Our target is a 2Fe-2S ferredoxin from Cytophagales, one of a family of small iron-sulfur proteins that carry electrons. The site is made of loops, including the stretch at the end of its chain, and the binder is a nanobody.

Here is the target: MPTVVIANLQSKSIHCEDKRESLLDILLSATDWMHACGAKGRCTTCKAKILSGMENLTPRTRPEEQYAKLNKLREDERLTCQTIPIGDVTIEVPKETQLPHLTYSK

And here is the starting nanobody: EVQLVESGGGLVQPGGSLTLSCAASGFLSEMNIVAWYRQAPGKKRELVAYIFSGGYAGYMKSVKGRFTISRDNAKNSVYLQMNSLRAEDTAVYYCAAKRYDEDLAYWGQGTLVTVSS

Every structure and every verdict on binding here is a prediction, untested by experiment. Residues are numbered sequentially along each chain, without an antibody numbering scheme.

At the start, the binder's Ile33, Tyr37, Ala96, Lys98, Ala105 and Trp107 surround target Pro100, while its second binding loop, CDR2, covers target Met34, Ala36 and Thr45. All mutations are in the binder, and each candidate is built on the current lead, initially this starting design.

We begin with Gly58Ile, Ala96Val and Tyr100Ser. Gly58 grazes target Ala36, Ala96 rests against target Pro100, and Tyr100 lies along target Lys95 and Glu96. The candidate scores below the start, so we leave it. It has no reliable pose to inspect. Serine may offer too little surface to those long side chains, but any of the mutations could be responsible.

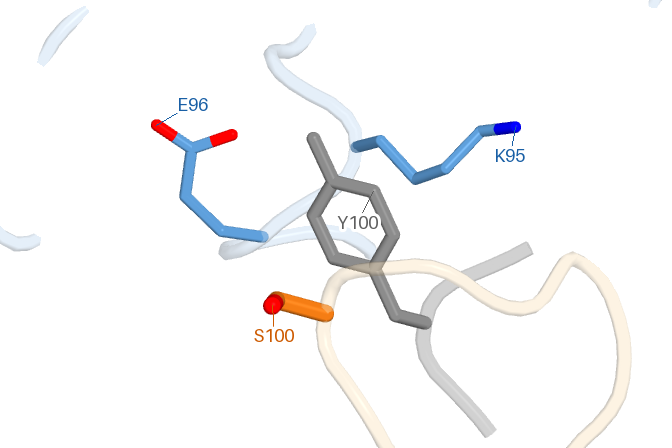
Tyr100Ser is shown by target Lys95 and Glu96, with the old side chain gray, the new one orange and target residues blue. Only one of the repeated predictions is pictured each time, with dashes for its possible hydrogen bonds; a bond that most other predictions lack is treated as absent in the text.

Next come Asn32His, Gly54Asn, Lys98Gln and Asp103Ser. Asn32 hydrogen-bonds to the backbone of target Glu96 and Lys98 leans on target Pro100, while the other two have no steady partner. Predicted affinity falls, and the start remains the current lead. The pose is again uncertain, though disturbing the existing contacts at 32 and 98 is a plausible cause.

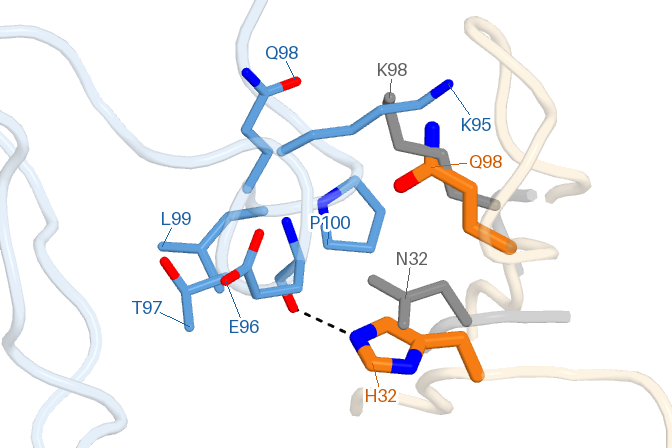
Asn32His and Lys98Gln appear beside the target stretch from Lys95 to Pro100.

Now consider Tyr56Val, Leu104Thr and Ala105Ser. Tyr56 covers target Ala36, Cys43 and Thr45, Leu104 has no lasting contact, and Ala105 touches target Pro100. This combination comes out ahead in the prediction and becomes the current lead. Ser105 adds a hydrogen bond to the proline's backbone, and binder Lys98 now reaches target Gln98. Val56 only brushes the target, so gains around the proline may outweigh the loss of the ring.

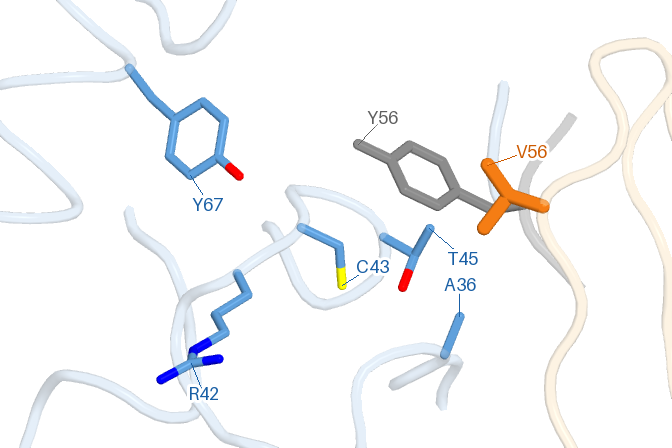
Tyr56Val is drawn with target Ala36, Cys43 and Thr45.

On that background we have Ile33Val, Phe52Tyr and Tyr100Leu. Ile33 touches target Met34 and Pro100, Phe52 meets target Met34, Thr45 and Thr97, and Tyr100 lies against target Glu96. The set is predicted to strengthen binding, and all three carry forward. Val33 keeps its partners, Leu100 lies along target Lys95 and Glu96, and Tyr52 retains just Thr45. Binder Val56 also settles against target Ala36. Leucine may suit the hydrocarbon stems of the charged residues, but the contacts single out no cause.

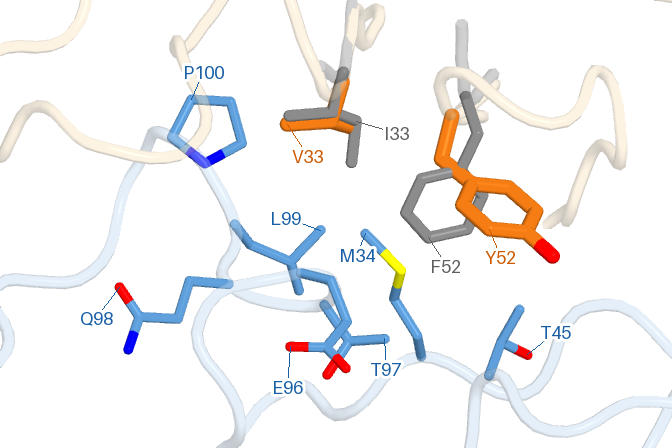
Ile33Val and Phe52Tyr are shown with target Met34, Thr45, Thr97 and Pro100.

The next candidate combines Ala57Thr with two reversions, Leu100Tyr and Ser105Ala. Ala57 skims target Ala36, Leu100 contacts target Lys95 and Glu96, and Ser105 bonds to the backbone of target Pro100. It scores below the current lead. Thr57 and Tyr100 keep the same partners and binder Tyr37 gains contact with the proline, but Ala105 loses the hydrogen bond. That loss may contribute, although this candidate cannot show that the bond is needed.

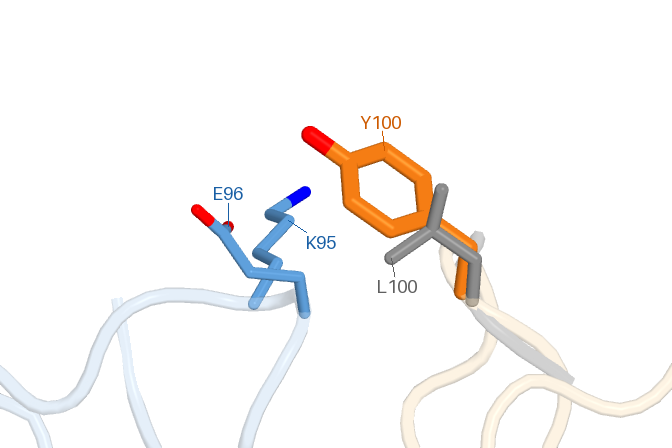
Leu100Tyr sits beside target Lys95 and Glu96.

What about Tyr50Leu, Ala57Trp and Ala97Leu? Tyr50 rests on target Met34 and Ala36 and hydrogen-bonds to the backbone of His35 and Ala36. The alanines lightly touch target Ala36 and Pro100, respectively. Predicted affinity falls. Trp57 spreads over target Met34, His35 and Ala36, but Leu50 makes only glancing contact, Leu97 has no steady partner, and binder Leu47 loses target Asp32. The added aromatic surface apparently fails to make up for the other changes.

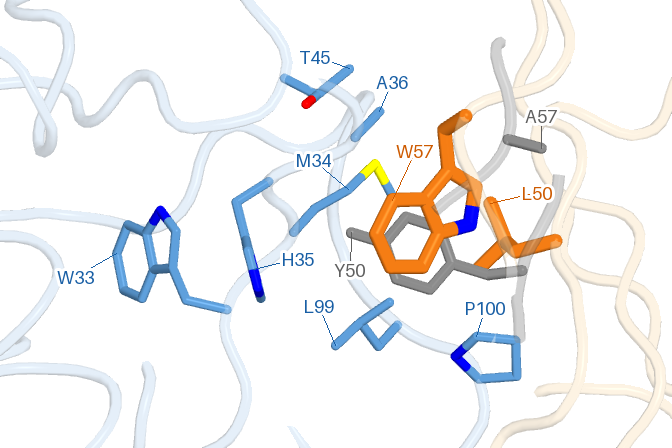
Tyr50Leu and Ala57Trp are drawn with target Met34, His35 and Ala36.

We turn to Tyr50Trp, Tyr52Phe and Ser105Thr. Tyr50 holds the target segment from Met34 to Ala36, Tyr52 touches target Thr45, and Ser105 bonds to target Pro100. This candidate comes out far behind in the prediction, with no dependable placement on the target. Earlier leads tolerate phenylalanine at 52, so the extra bulk at 50 or 105 is the likelier trouble.

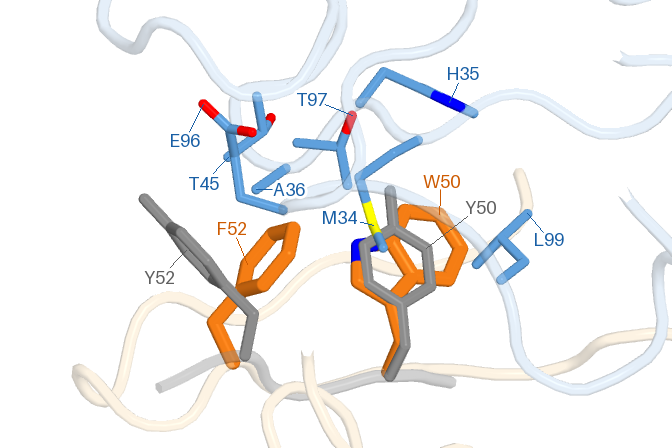
Tyr50Trp and Tyr52Phe appear with target Met34, His35, Ala36 and Thr45.

Take Tyr52Gln, Ala97Leu and Ser105Tyr. Tyr52 meets target Thr45, while Ala97 grazes target Pro100 and Ser105 bonds to its backbone. The mutations are predicted to weaken binding greatly, and no convincing complex emerges. Larger side chains could crowd the proline, though the ring at 52 disappears at the same time.

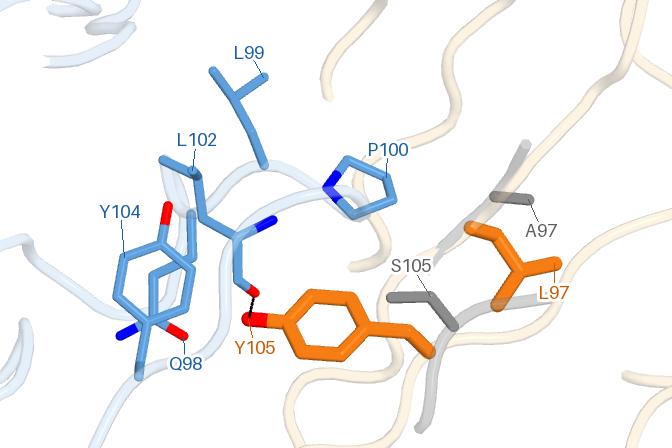
Ser105Tyr and Ala97Leu are shown near target Gln98, Leu99, Pro100 and Tyr104.

Next we have Tyr50Leu, Gly54Asn, Ala57Ile and Asp103Asn. Tyr50 has its contacts from target Met34 to Ala36, Ala57 skims that same Ala36, and Gly54 and Asp103 lack steady partners. Predicted affinity rises, and all four join the current lead.

Asn103 now lies against target Tyr104, and their backbones share a hydrogen bond. Leu50 rests on target Met34, while Tyr52 leaves target Thr45 for Met34 and a bond to the backbone of Thr97. Binder Tyr37 gains target Pro100, Val33 loses target Met34, Leu47 loses target Asp32, and Asn54 and Ile57 make no steady contact. A better hold on the target's terminal stretch may explain the gain. Notice that Tyr50Leu has now appeared in both a losing and a winning set, so its companions matter.

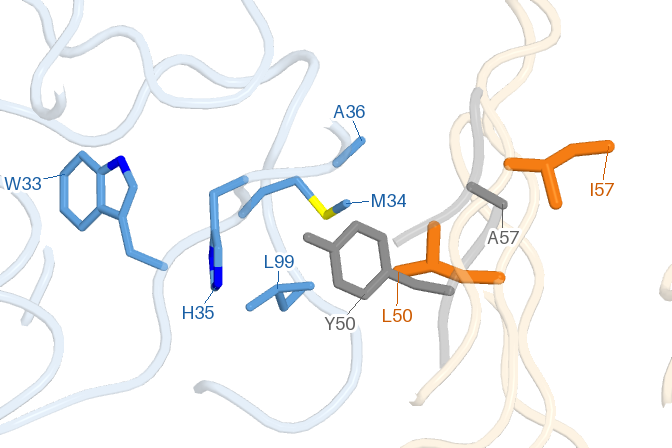
Tyr50Leu and Ala57Ile are drawn with target Trp33 through Ala36 and Leu99.

From here we try Tyr52Leu, Lys98Ser, Thr104Asn and Ser105Ile. In the current lead, Tyr52 bonds to the backbone of target Thr97 and Gln98, and Lys98 bonds to target Gln98 and lies against Tyr104. Thr104 brushes target Thr103, and Ser105 still bonds to target Pro100. The candidate scores far below the current lead, and its pose is unresolved. Leucine and isoleucine have no hydroxyl and serine lacks lysine's reach, so several polar links probably go together.

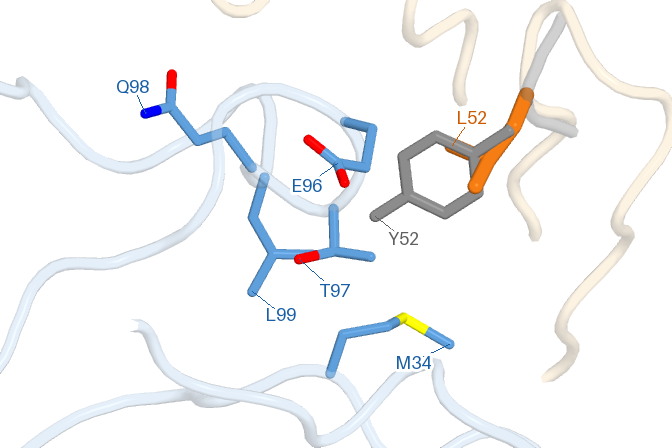
Tyr52Leu is shown near target Met34, Thr97 and Gln98, with the variant laid onto the earlier design's pose.

Another candidate pairs Ala35Phe with Asp101Gln. Ala35 just reaches target Pro100, and Asp101 forms a salt bridge with target Lys95. Predicted affinity falls steeply. Without a trustworthy pose, we can only infer that phenylalanine crowds the proline, that the lost negative charge matters, or both.

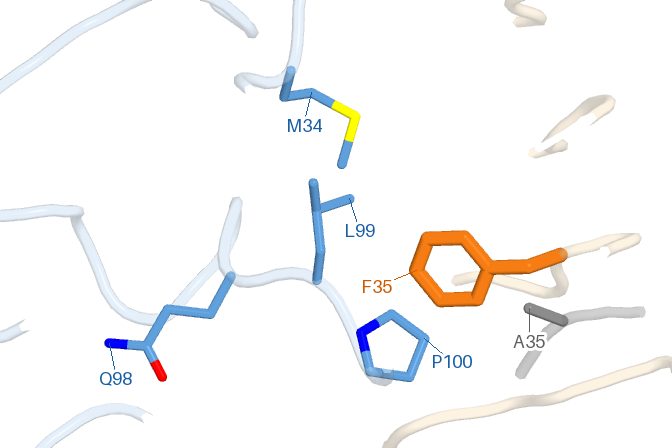
Ala35Phe appears with target Met34, Gln98, Leu99 and Pro100.

Now come Asn32Tyr, Val33Phe and Thr104Ile. Asn32 bonds to the backbone of target Glu96, Val33 sits against target Pro100, and Thr104 skims target Thr103. The prediction puts this one far behind and gives it no settled position. Aromatic rings may be too large where short side chains approach the target loop.

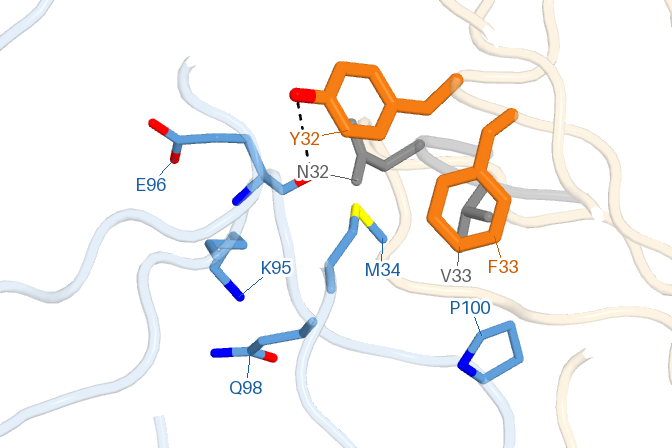
Val33Phe and Asn32Tyr are shown with target Met34, Glu96 and Pro100.

Consider Val33Leu, Ala96Trp and Asp101Tyr. Val33 and, more faintly, Ala96 touch target Pro100, while Asp101 pairs with target Lys95. Together they are predicted to weaken binding sharply, and the nanobody adopts a different pose. Leu33 meets target Met34, Trp96 meets target Pro100, and Tyr101 hydrogen-bonds to target Thr44 and touches Thr45. Bulk near the proline and the missing salt bridge may displace the binder, so new contacts alone do not imply a better interface.

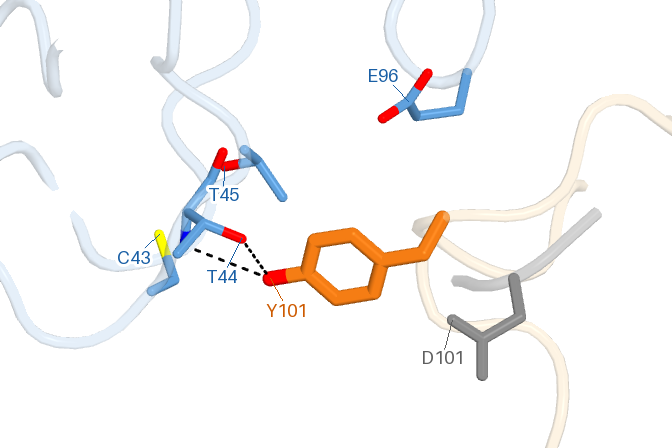
Asp101Tyr is drawn with target Cys43, Thr44, Thr45 and Glu96, with the old binder laid onto the new pose.

We move to Val33Asn, Lys98Tyr and Leu100Glu. Val33 contacts target Pro100, Lys98 engages target Gln98 and Tyr104, and Leu100 lies along target Lys95 and Glu96. This set scores far below the current lead, with no credible pose. Asparagine may suit the nonpolar proline ring poorly, glutamate may repel target Glu96, and tyrosine may not reproduce lysine's flexible reach.

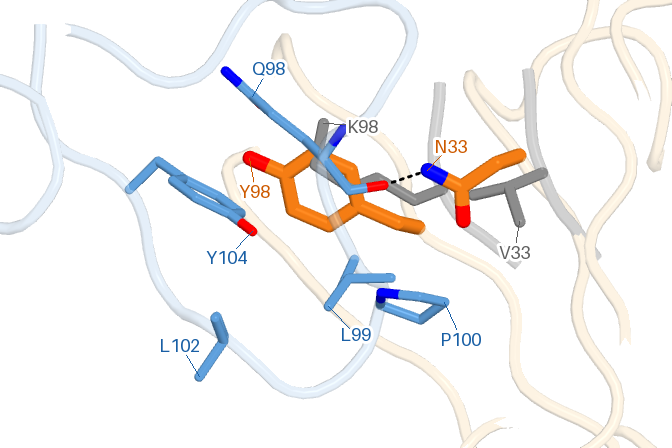
Lys98Tyr and Val33Asn appear beside target Gln98, Pro100 and Tyr104.

Then we have Ser53Arg and Ser105Gly. Ser53 has no steady partner, while Ser105 touches target Pro100 and bonds to its backbone. The pair comes out ahead in the prediction and is kept. Arg53 makes no lasting contact and Gly105 only grazes the proline, but binder Ala96 and Lys98 now close onto it, and Thr104 settles against target Thr103. The serine's hydrogen bond is dispensable here. Glycine may let its neighbours approach more closely, though we cannot separate its effect from the arginine's.

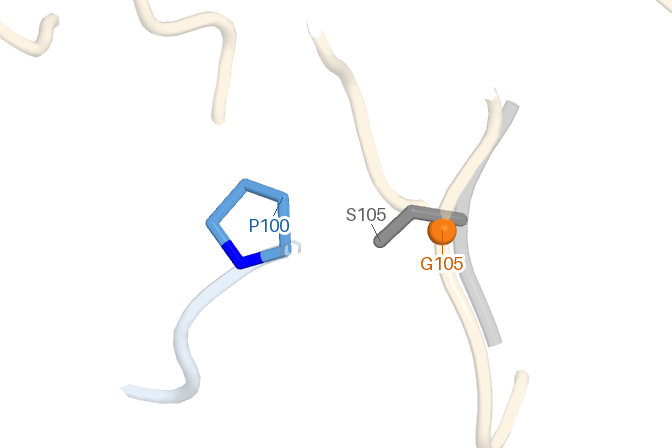
Ser105Gly is shown next to target Pro100.

Now take Tyr52Ile and Lys98Tyr. Tyr52 contacts target Met34 and bonds to the backbone of Thr97 and Gln98, while Lys98 bonds to target Gln98 and touches Pro100 and Tyr104. Predicted affinity falls a long way, and the placement is too uncertain to read. Each replaced residue combines close nonpolar contact with hydrogen bonding, which these substitutes probably cannot match.

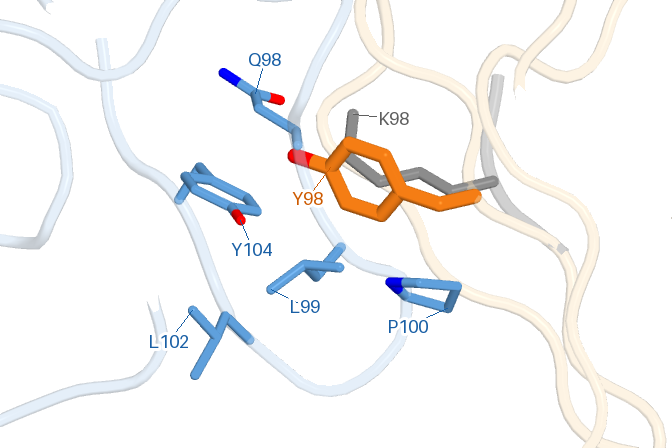
Lys98Tyr is drawn with target Gln98, Pro100 and Tyr104, with the variant laid onto the earlier design's pose.

The best design is therefore the one that adds Ser53Arg and Ser105Gly. It also carries Ile33Val, Tyr50Leu, Phe52Tyr, Gly54Asn, Tyr56Val, Ala57Ile, Tyr100Leu, Asp103Asn and Leu104Thr. It scores far above the start, with a confidently predicted interface.

Here is its sequence: EVQLVESGGGLVQPGGSLTLSCAASGFLSEMNVVAWYRQAPGKKRELVALIYRNGVIGYMKSVKGRFTISRDNAKNSVYLQMNSLRAEDTAVYYCAAKRLDENTGYWGQGTLVTVSS

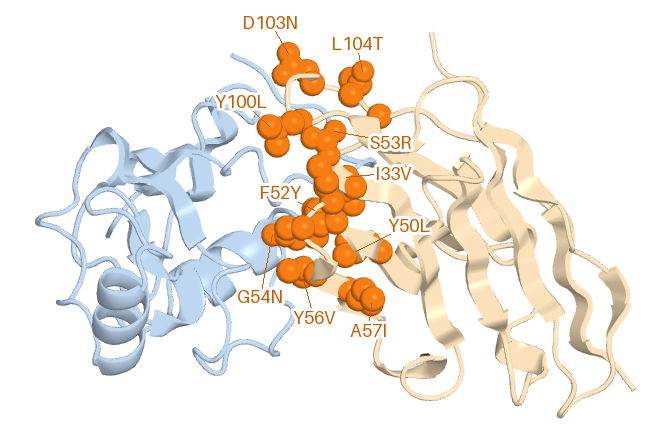
The whole final complex has the target in pale blue, the binder in pale orange and the side chains that differ from the start as orange spheres.

So what does this target want? The predictions favor a snug cradle for target Pro100 and His101, built from the binder's compact Val33 and Ala96 and its framework aromatics Tyr37 and Trp107, with a very small residue at 105. They favor Leu50 and Tyr52 against target Met34, with the tyrosine also bonding to the backbone of target Thr97 and Gln98.

Along the terminal stretch, the favored binder has Asn32 bonding to the backbone of target Glu96, nonpolar Leu100 and acidic Asp101 at target Lys95, and a long, flexible Lys98 spanning target Gln98, Pro100 and Tyr104. Its Asn103 and Thr104 extend the interface to target Tyr104 and Thr103.

Because the mutations come in groups, the warnings are inferences too. The predictions disfavor sets that add bulk around the proline at binder positions 33, 35, 96, 97 or 105, remove the ring at 52, or replace Asn32, Lys98 or Asp101.